# Fitting a nanobody to the helices of MntR

How can a binder cover a surface where small hydrophobic side chains lie among polar and charged ones? This site on the transcriptional regulator MntR, from Puniceicoccales, is mostly helical, and shielding its nonpolar parts from water risks burying their polar neighbours without a partner.

Target sequence: MATGNDNQTAARRHQRVRRQHSNELAQDYVEAIYDLIEAGQVARVTDLQEIFGVTHVSVVRALQRFEKRGLLDRSGDGLQLTDEGRKMAAASAVRHNLVVDFLRAIGVSETQAHADAEGLEHHISDETLAAMKRLLEAKLKIKN

Starting nanobody: EVQLVESGGGLVQAGGSLRLSCVASGIISSLNFMAWYRQPPGNERDWVATILPGGIIYADSVKGRFTVSRDNAKNTLYLQMNSLEPEDTATYYCWDFLTNIWGQGTLVTVSS

Computed backbone of the complex, before any changes:
């Protein structure tokens, strides 16, 4: 029969999955807002609805959570990123390009590496990313 | 093995300019996946810019005034700082994401 330890372990796994999805969503949102602003646009809720294919309510709820986390500011003309939000957007871009470089290093074509990175970048654990970094570091030393 | 050495700091009057250098040794890279940080006196380190293959992402507080550039032949990353203000006073560090190595820093003091 299942023990209380089994229930507690499942609850911990469920909480970890929820936190991972929330962090993934935050990265997606700050990255999208960053891209809109850098393209010279005013980032609006309707832009995010179109980009993510979700309802207005879903976008507003997500933005409220991310504003509480200090990643963005909703009070001005359009959405703005705080420096913490811009730092997160930059970290997301590092993750994407690192995955591309890793895939290229193991023989994947440029085009496919970018496509695969788009699918992978939000699902790679910190442990996996660390392993990729170590392999890339080792490959750079071999080229020396 | 990997070492980062910042230089170019000093005393400058408000409105002035400085160019910082970060020399990377022990790395064969295109000077990507690196960052500039600064630590104002008595405060935490603040993010300044992140260097990517496709471009540079800047903190809002320095955008338009600071510019990152590379000289791959010299394995050197530059931070050109223009229109300096007293609040830019800090020790500036470069950092390499792949190795998690920090430089020792270079002090910039902006006087009014």
């Amino acid at each position: 029969m299942a023990t209380g330890n089994d229930n507690q372990t499942a609850a911990r796994r469920h909480q970890r999955v929820r936190r991972q999805h929330s962090n993934e969503l935050a990265q997606d949102y700050v990255e999208a807002i960053y891209d809109l602003i850098e393209a010279g646009q005013v980032a609006r809720v309707t832009d995010l609805q179109e980009i993510f294919g979700v309802t207005h309510v879903s976008v507003v709820r997500a933005l409220q959570r991310f504003e509480k986390r200090g990643l963005l500011d909703r009070s001005g003309d359009g959405l703005q990123l705080t420096d913490e939000g811009r730092k997160m957007a930059a970290a997301s871009a590092v993750r994407h390009n690192l995955v591309v470089d890793f895939l290229r290093a193991i023989g994947v074509s440029e085009t496919q590496a970018h496509a695969d990175a788009e699918g992978l970048e939000h699902h790679i654990s910190d442990e996996t990313l660390a392993a990729m970094k170590r392999l890339l570091e080792a490959k750079l030393k071999i080229k020396n | 093995e990997v070492q980062l050495v910042e230089s170019g700091g000093g005393l400058v009057q408000a409105g002035g300019s400085l160019r910082l250098s970060c020399v990377a040794s022990g790395i064969i890279s295109s000077l990507n996946f690196m960052a500039w940080y600064r630590q104002p006196p008595g405060n935490e380190r603040d993010w300044v810019a992140t260097i990517l293959p496709g471009g540079i992402i800047y903190a809002d507080s320095v955008k338009g005034r600071f510019t990152v550039s590379r000289d791959n032949a010299k394995n050197t990353l530059y931070l050109q700082m223009n229109s300096l203000e007293p609040e830019d006073t800090a020790t500036y560090y470069c950092w390499d994401f792949l190795t998690n190595i920090w430089g020792q820093g270079t002090l910039v003091t902006v006087s009014s």

Residues are numbered sequentially along each chain, not by an antibody scheme. Each mutant is built on and compared with the reference, the best design so far. All structures and outcomes are computed from models of the interface, not measured.

## 1. P53D

The binder's P53, in CDR2, rests against target N97. What does P53D do?

Prediction: The replacement is predicted to weaken binding greatly, and no reliable pose emerges. Aspartate adds a charge and removes the proline ring, which may help shape this loop.

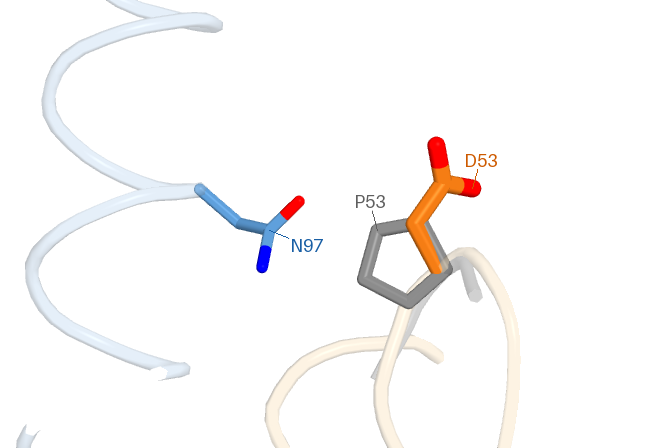
P53D overlaid on the reference pose near target N97, with the old side chain gray, the new one orange and target residues blue. The close-ups each come from a single predicted structure, whose polar contacts are dashed; only those that persist from model to model count as bonds in the text.

## 2. I57G

I57, also in CDR2, lies against target Y34 and A90. How does I57G fare?

Prediction: This mutant is a far poorer predicted binder, with no dependable placement. Glycine probably leaves a hydrophobic patch uncovered and may also loosen the backbone.

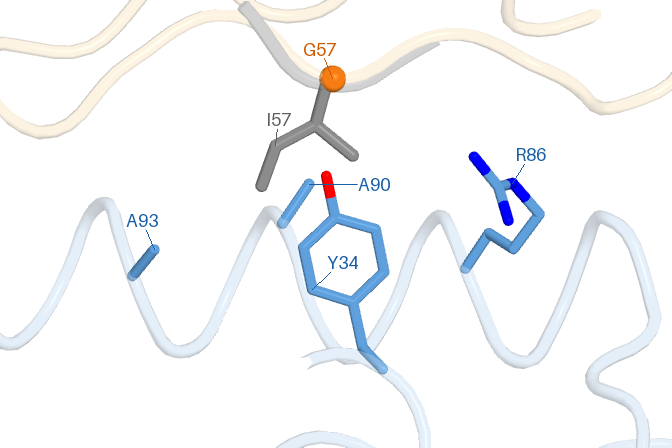
I57G overlaid on the reference pose, with target Y34, R86, A90 and A93.

## 3. T50V+L98K

T50 in CDR2 contacts target A90, while the binder's L98 in CDR3 grazes target L98, K133, E137 and L140. What follows from T50V+L98K?

Prediction: The pair is much less likely to bind, by the model, and its pose is uncertain. The lysine may be repelled by target K133, or the threonine hydroxyl may matter; their effects cannot be separated.

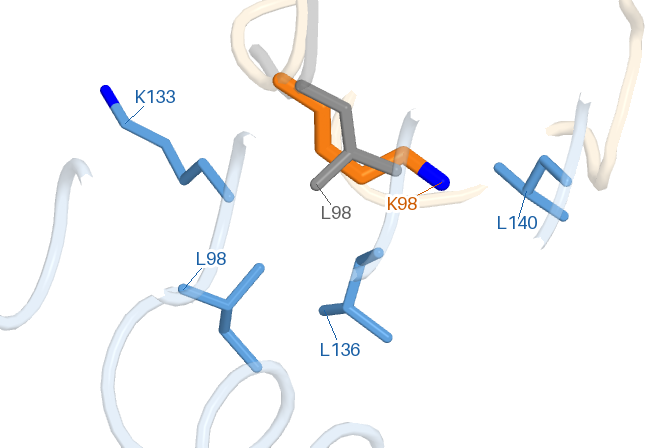
The binder's L98K overlaid on the reference pose, with target L98, K133, L136 and L140.

## 4. I56W

I56 in CDR2 only brushes target Y34. What happens with I56W?

Prediction: Binding is predicted to weaken sharply, leaving no trustworthy pose. So light an original contact does not explain the loss, although the bulky indole might disturb the loop.

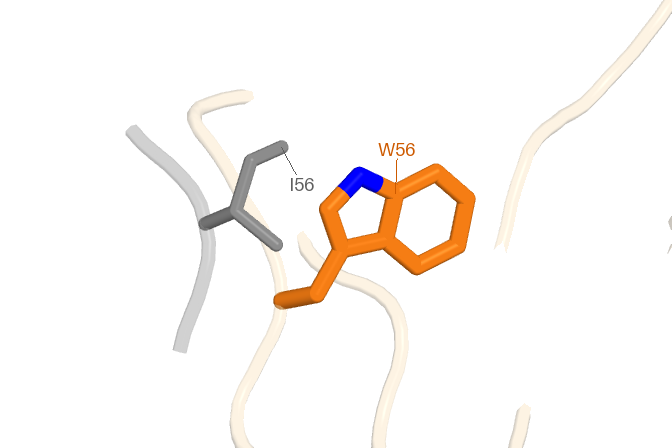
I56W, with no target residue close enough to be drawn.

## 5. F33Y+Y58F

F33 in CDR1 touches target N97, L98 and D101, and Y58 in CDR2 makes a backbone hydrogen bond to target R86. How does F33Y+Y58F compare?

Prediction: It is a better predicted binder and becomes the reference. Y33 contacts target V94, N97 and L98 and hydrogen-bonds to D101, while F58 keeps the backbone bond. Binder D96 gains a salt bridge to target K133, and binder L98 meets target L98 and L129, though binder P53 and F97 lose contacts. The new hydroxyl plausibly helps by pairing with a carboxylate, but neither replacement is tested alone.

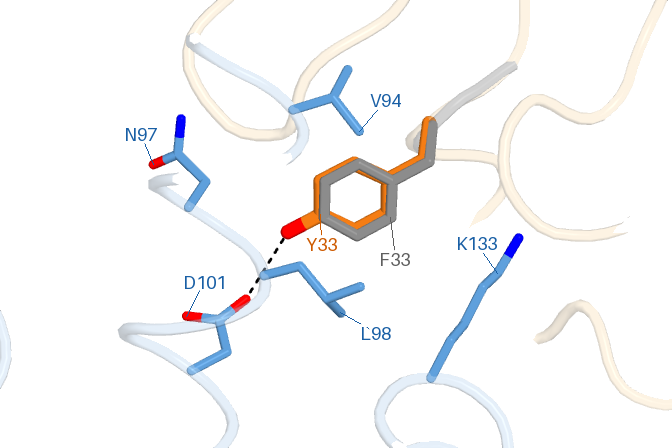
F33Y with target V94, N97, L98, D101 and K133, the old binder overlaid on the new pose.

## 6. S29V+I57N

S29 in CDR1 skims target E137, and the binder's I57 covers target Y34 and A90. What is the effect of S29V+I57N?

Prediction: By the model, this mutant is far less likely to bind, and it cannot be placed reliably. Polar asparagine may suit that patch badly, though the valine could share responsibility.

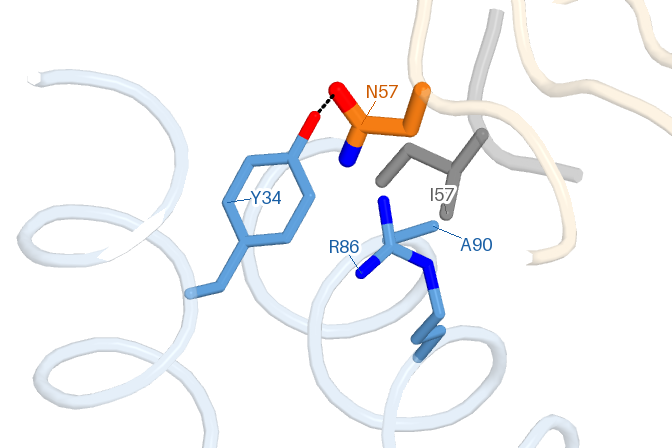
I57N with target Y34, R86 and A90.

## 7. I57W

The reference still sets I57 against target Y34 and A90. What if I57W puts a large aromatic there?

Prediction: A much poorer predicted binder results, without a credible pose. Hydrophobicity alone seems insufficient, as tryptophan may be too big for the space.

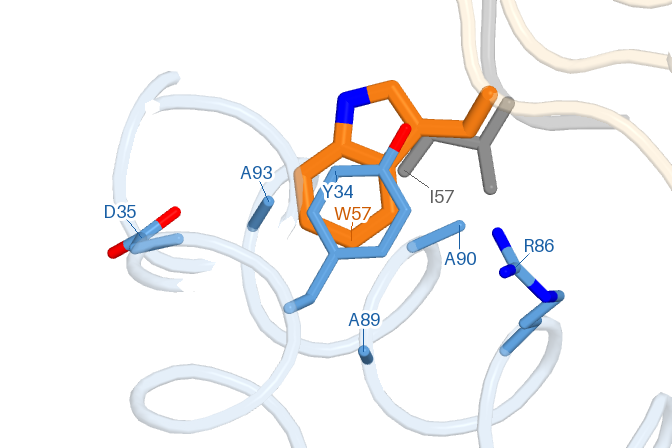
I57W with target Y34, D35, R86, A89, A90 and A93.

## 8. Y33W

The binder's Y33 lies on target V94, N97 and L98 and hydrogen-bonds to D101. What does Y33W change?

Prediction: It is predicted to weaken binding severely, and the pose is unresolved. Tryptophan lacks the hydroxyl, and its wider ring system probably fits poorly against the helix.

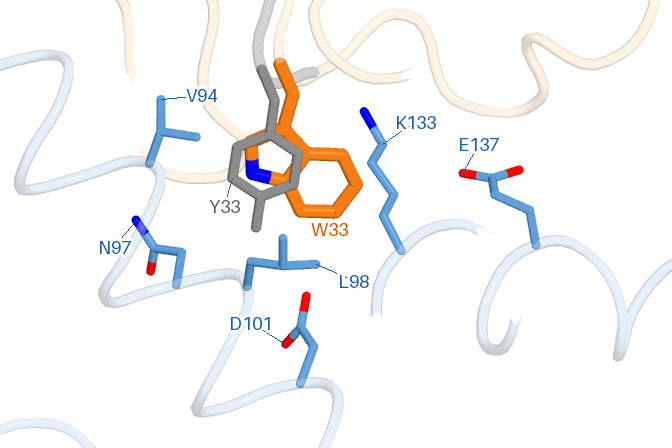
Y33W with target V94, N97, L98, D101, K133 and E137.

## 9. I57R+F58Y

In CDR2, I57 touches target Y34 and A90, while F58 has the backbone bond to target R86. Where does I57R+F58Y lead?

Prediction: The mutant is a far poorer predicted binder with no settled placement. Arginine brings positive charge to a hydrophobic contact near target R86, a plausible cause, though the restored tyrosine is not tested separately.

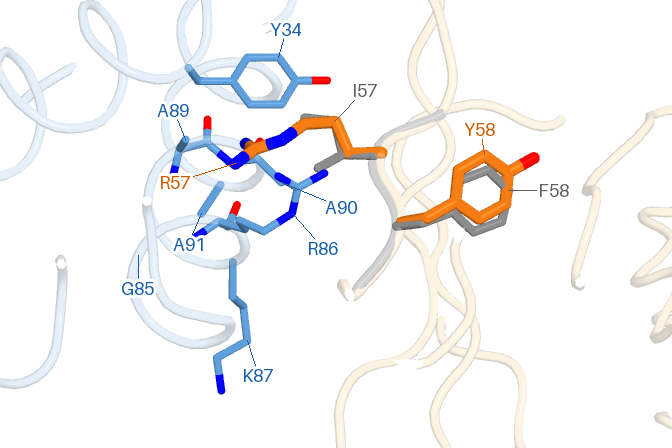
I57R+F58Y overlaid on the reference pose, with target residues including Y34, R86, K87 and A90.

## 10. Y33P

The binder's Y33 spans target V94, N97 and L98 and bonds to D101. How does Y33P behave?

Prediction: It is much less likely to bind, by the model. The pose shifts and P33 touches only target V94. Binder D96 loses its salt bridge and binder L98 its packing, while contacts appear elsewhere, including binder I27 with target L140. These apparently cannot make up for the missing aromatic ring and hydroxyl.

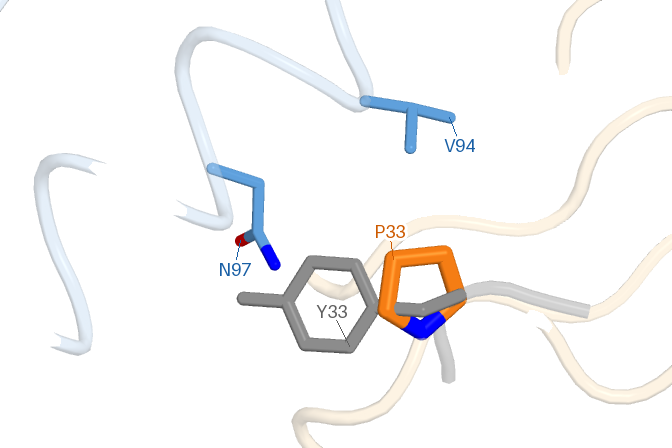
Y33P with target V94 and N97, the old binder overlaid on the new pose.

## 11. L52F

L52 in CDR2 sits over target A93 and V94. What comes of L52F?

Prediction: This replacement is predicted to strengthen binding and is carried forward. F52 has the same partners, and its flat ring may cover their small side chains more fully. Binder P53 regains target N97 and binder I57 reaches target R86, although the salt bridge from binder D96 and the packing gained earlier by binder L98 disappear.

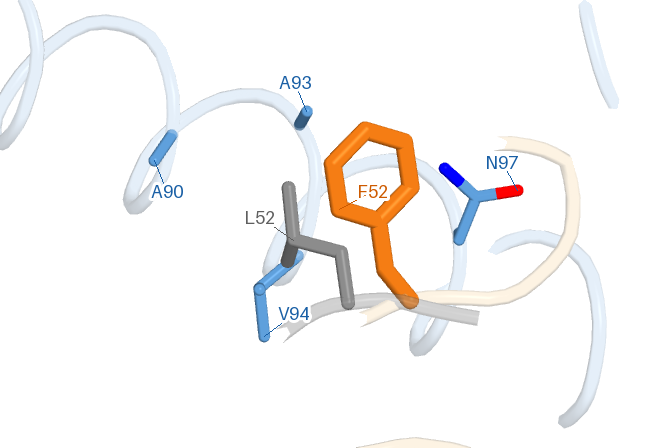
L52F with target A90, A93, V94 and N97.

## 12. I57F+F97S

The binder's I57 now meets target Y34, R86 and A90. F97 in CDR3 touches target V94, L98 and K133, with a backbone hydrogen bond to K133. What does I57F+F97S do?

Prediction: Predicted binding is about the same, so the reference stays. F57 contacts target Y34, A89, A90 and A93. S97 loses the ring's packing but keeps the backbone bond and adds a hydrogen bond to target K133. Both replacements may be tolerated, or a gain may offset a loss.

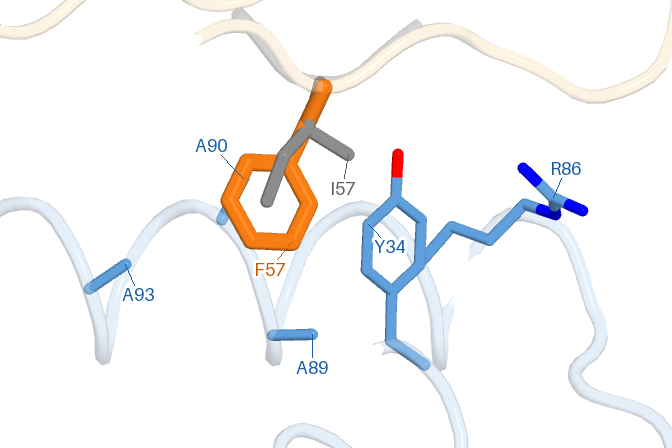
I57F with target Y34, R86, A89, A90 and A93.

## 13. N100E

N100 in CDR3 has no lasting contact with the target. How does N100E fare?

Prediction: The mutant is more likely to bind, by the model, and becomes the reference. E100 forms a salt bridge with target K133. Glutamate's extra length and negative charge probably let it engage a lysine that asparagine leaves alone.

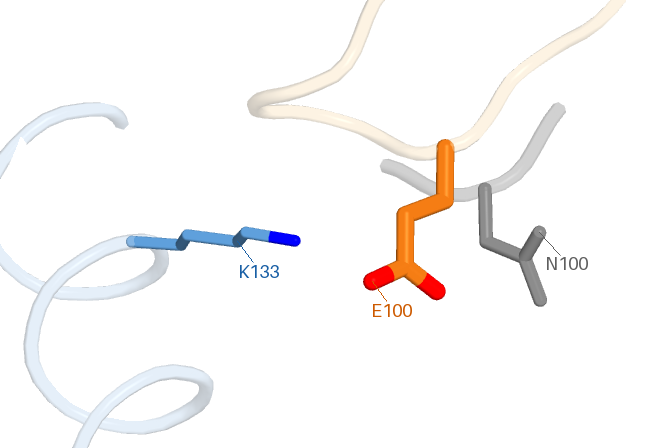
N100E with target K133.

## 14. L31I

L31 in CDR1 makes no consistent target contact. What happens with L31I?

Prediction: It is an equally good predicted binder, roughly, and is not kept. I31 also stays clear of the target. Nearby, binder S29 gains hydrogen bonds to target E137 and N144, but these bring no evident benefit.

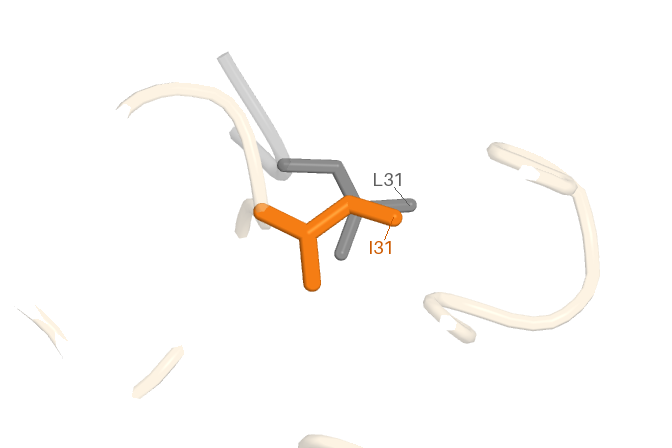
L31I, with no target residue near enough to be drawn.

## 15. Y33F+F97L

The binder's Y33 now contacts target V94, N97, L98 and D101, hydrogen-bonding to D101 and the backbone of N97 and L98. Binder F97 touches target V94. What follows from Y33F+F97L?

Prediction: The pair is predicted to weaken binding. F33 retains the packing but loses the hydrogen bonds, while L97 keeps target V94 and adds a backbone bond to target K133. The missing hydroxyl is a likely cause, in keeping with mutant 5, though F97L may contribute.

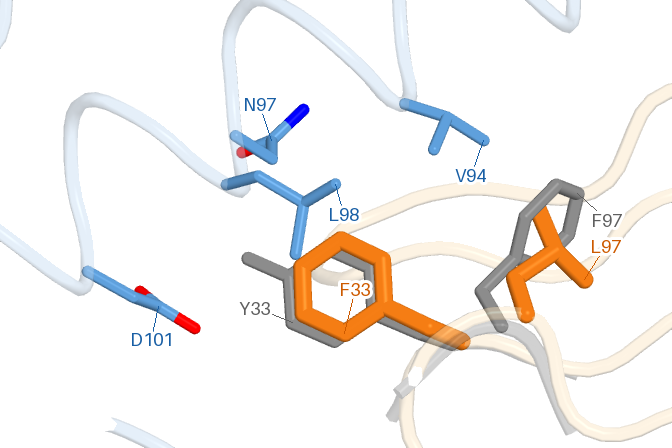
Y33F+F97L with target V94, N97, L98 and D101.

## 16. P53L

The binder's P53 leans on target N97. How does P53L compare?

Prediction: It is a poorer predicted binder. L53 only grazes target N97 and D101, and binder Y33 loses its bond to the backbone of target L98. Together with P53D, this suggests that compact, rigid proline helps position its neighbours.

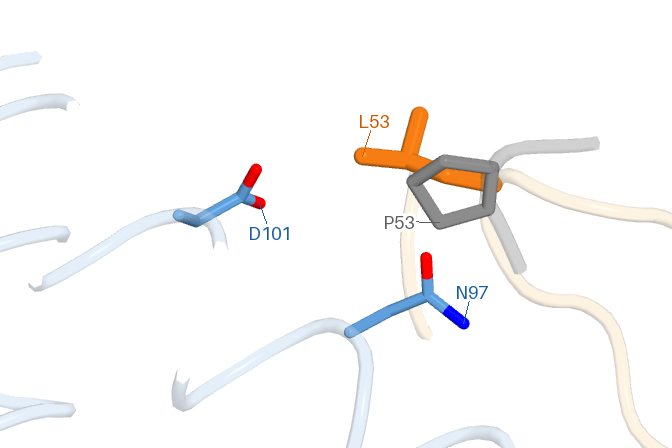
P53L with target N97 and D101.

## 17. I57V

The binder's I57 rests on target Y34, R86 and A90. What is the effect of I57V?

Prediction: The mutant is about as likely to bind, by the model, and the reference stands. V57 keeps the same partners, so a slightly smaller branched hydrophobe appears sufficient.

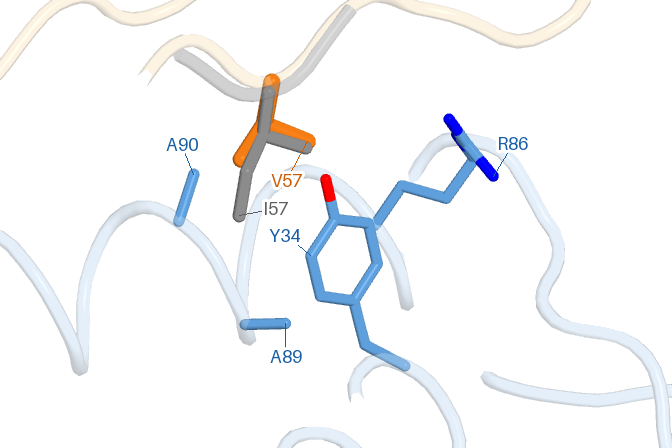
I57V with target Y34, R86, A89 and A90.

## What does this target want from a binder?

The best design is mutant 13, carrying F33Y+L52F+Y58F+N100E. It is a far better predicted binder than the start, with a confidently modelled interface.

Final sequence: EVQLVESGGGLVQAGGSLRLSCVASGIISSLNYMAWYRQPPGNERDWVATIFPGGIIFADSVKGRFTVSRDNAKNTLYLQMNSLEPEDTATYYCWDFLTEIWGQGTLVTVSS

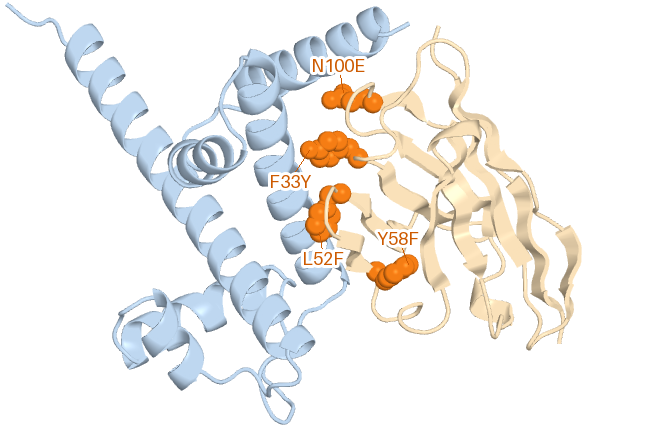
The final complex, with the target pale blue, the binder pale orange and side chains that differ from the start as orange spheres.

The predictions favor closely fitted hydrophobic contacts with polar partners alongside. On the binder, that means phenylalanine at 52 over target A93 and V94, proline at 53 beside target N97, and glutamate at 100 opposite target K133. Tyrosine appears best at 33, combining packing with a hydrogen bond to target D101. Position 57 suits isoleucine or valine against target Y34 and A90, and perhaps phenylalanine.

Binder position 58 holds target R86 through a backbone bond with either phenylalanine or tyrosine. Framework residues Y37, W47, D60 and K63 also contact the target, but their preferences are untested.

The predictions disfavor tryptophan at binder positions 33, 56 and 57, proline at 33, glycine at 57, and aspartate or leucine at 53. Asparagine or arginine at 57 and lysine at 98 also look risky, though each appears only alongside another replacement.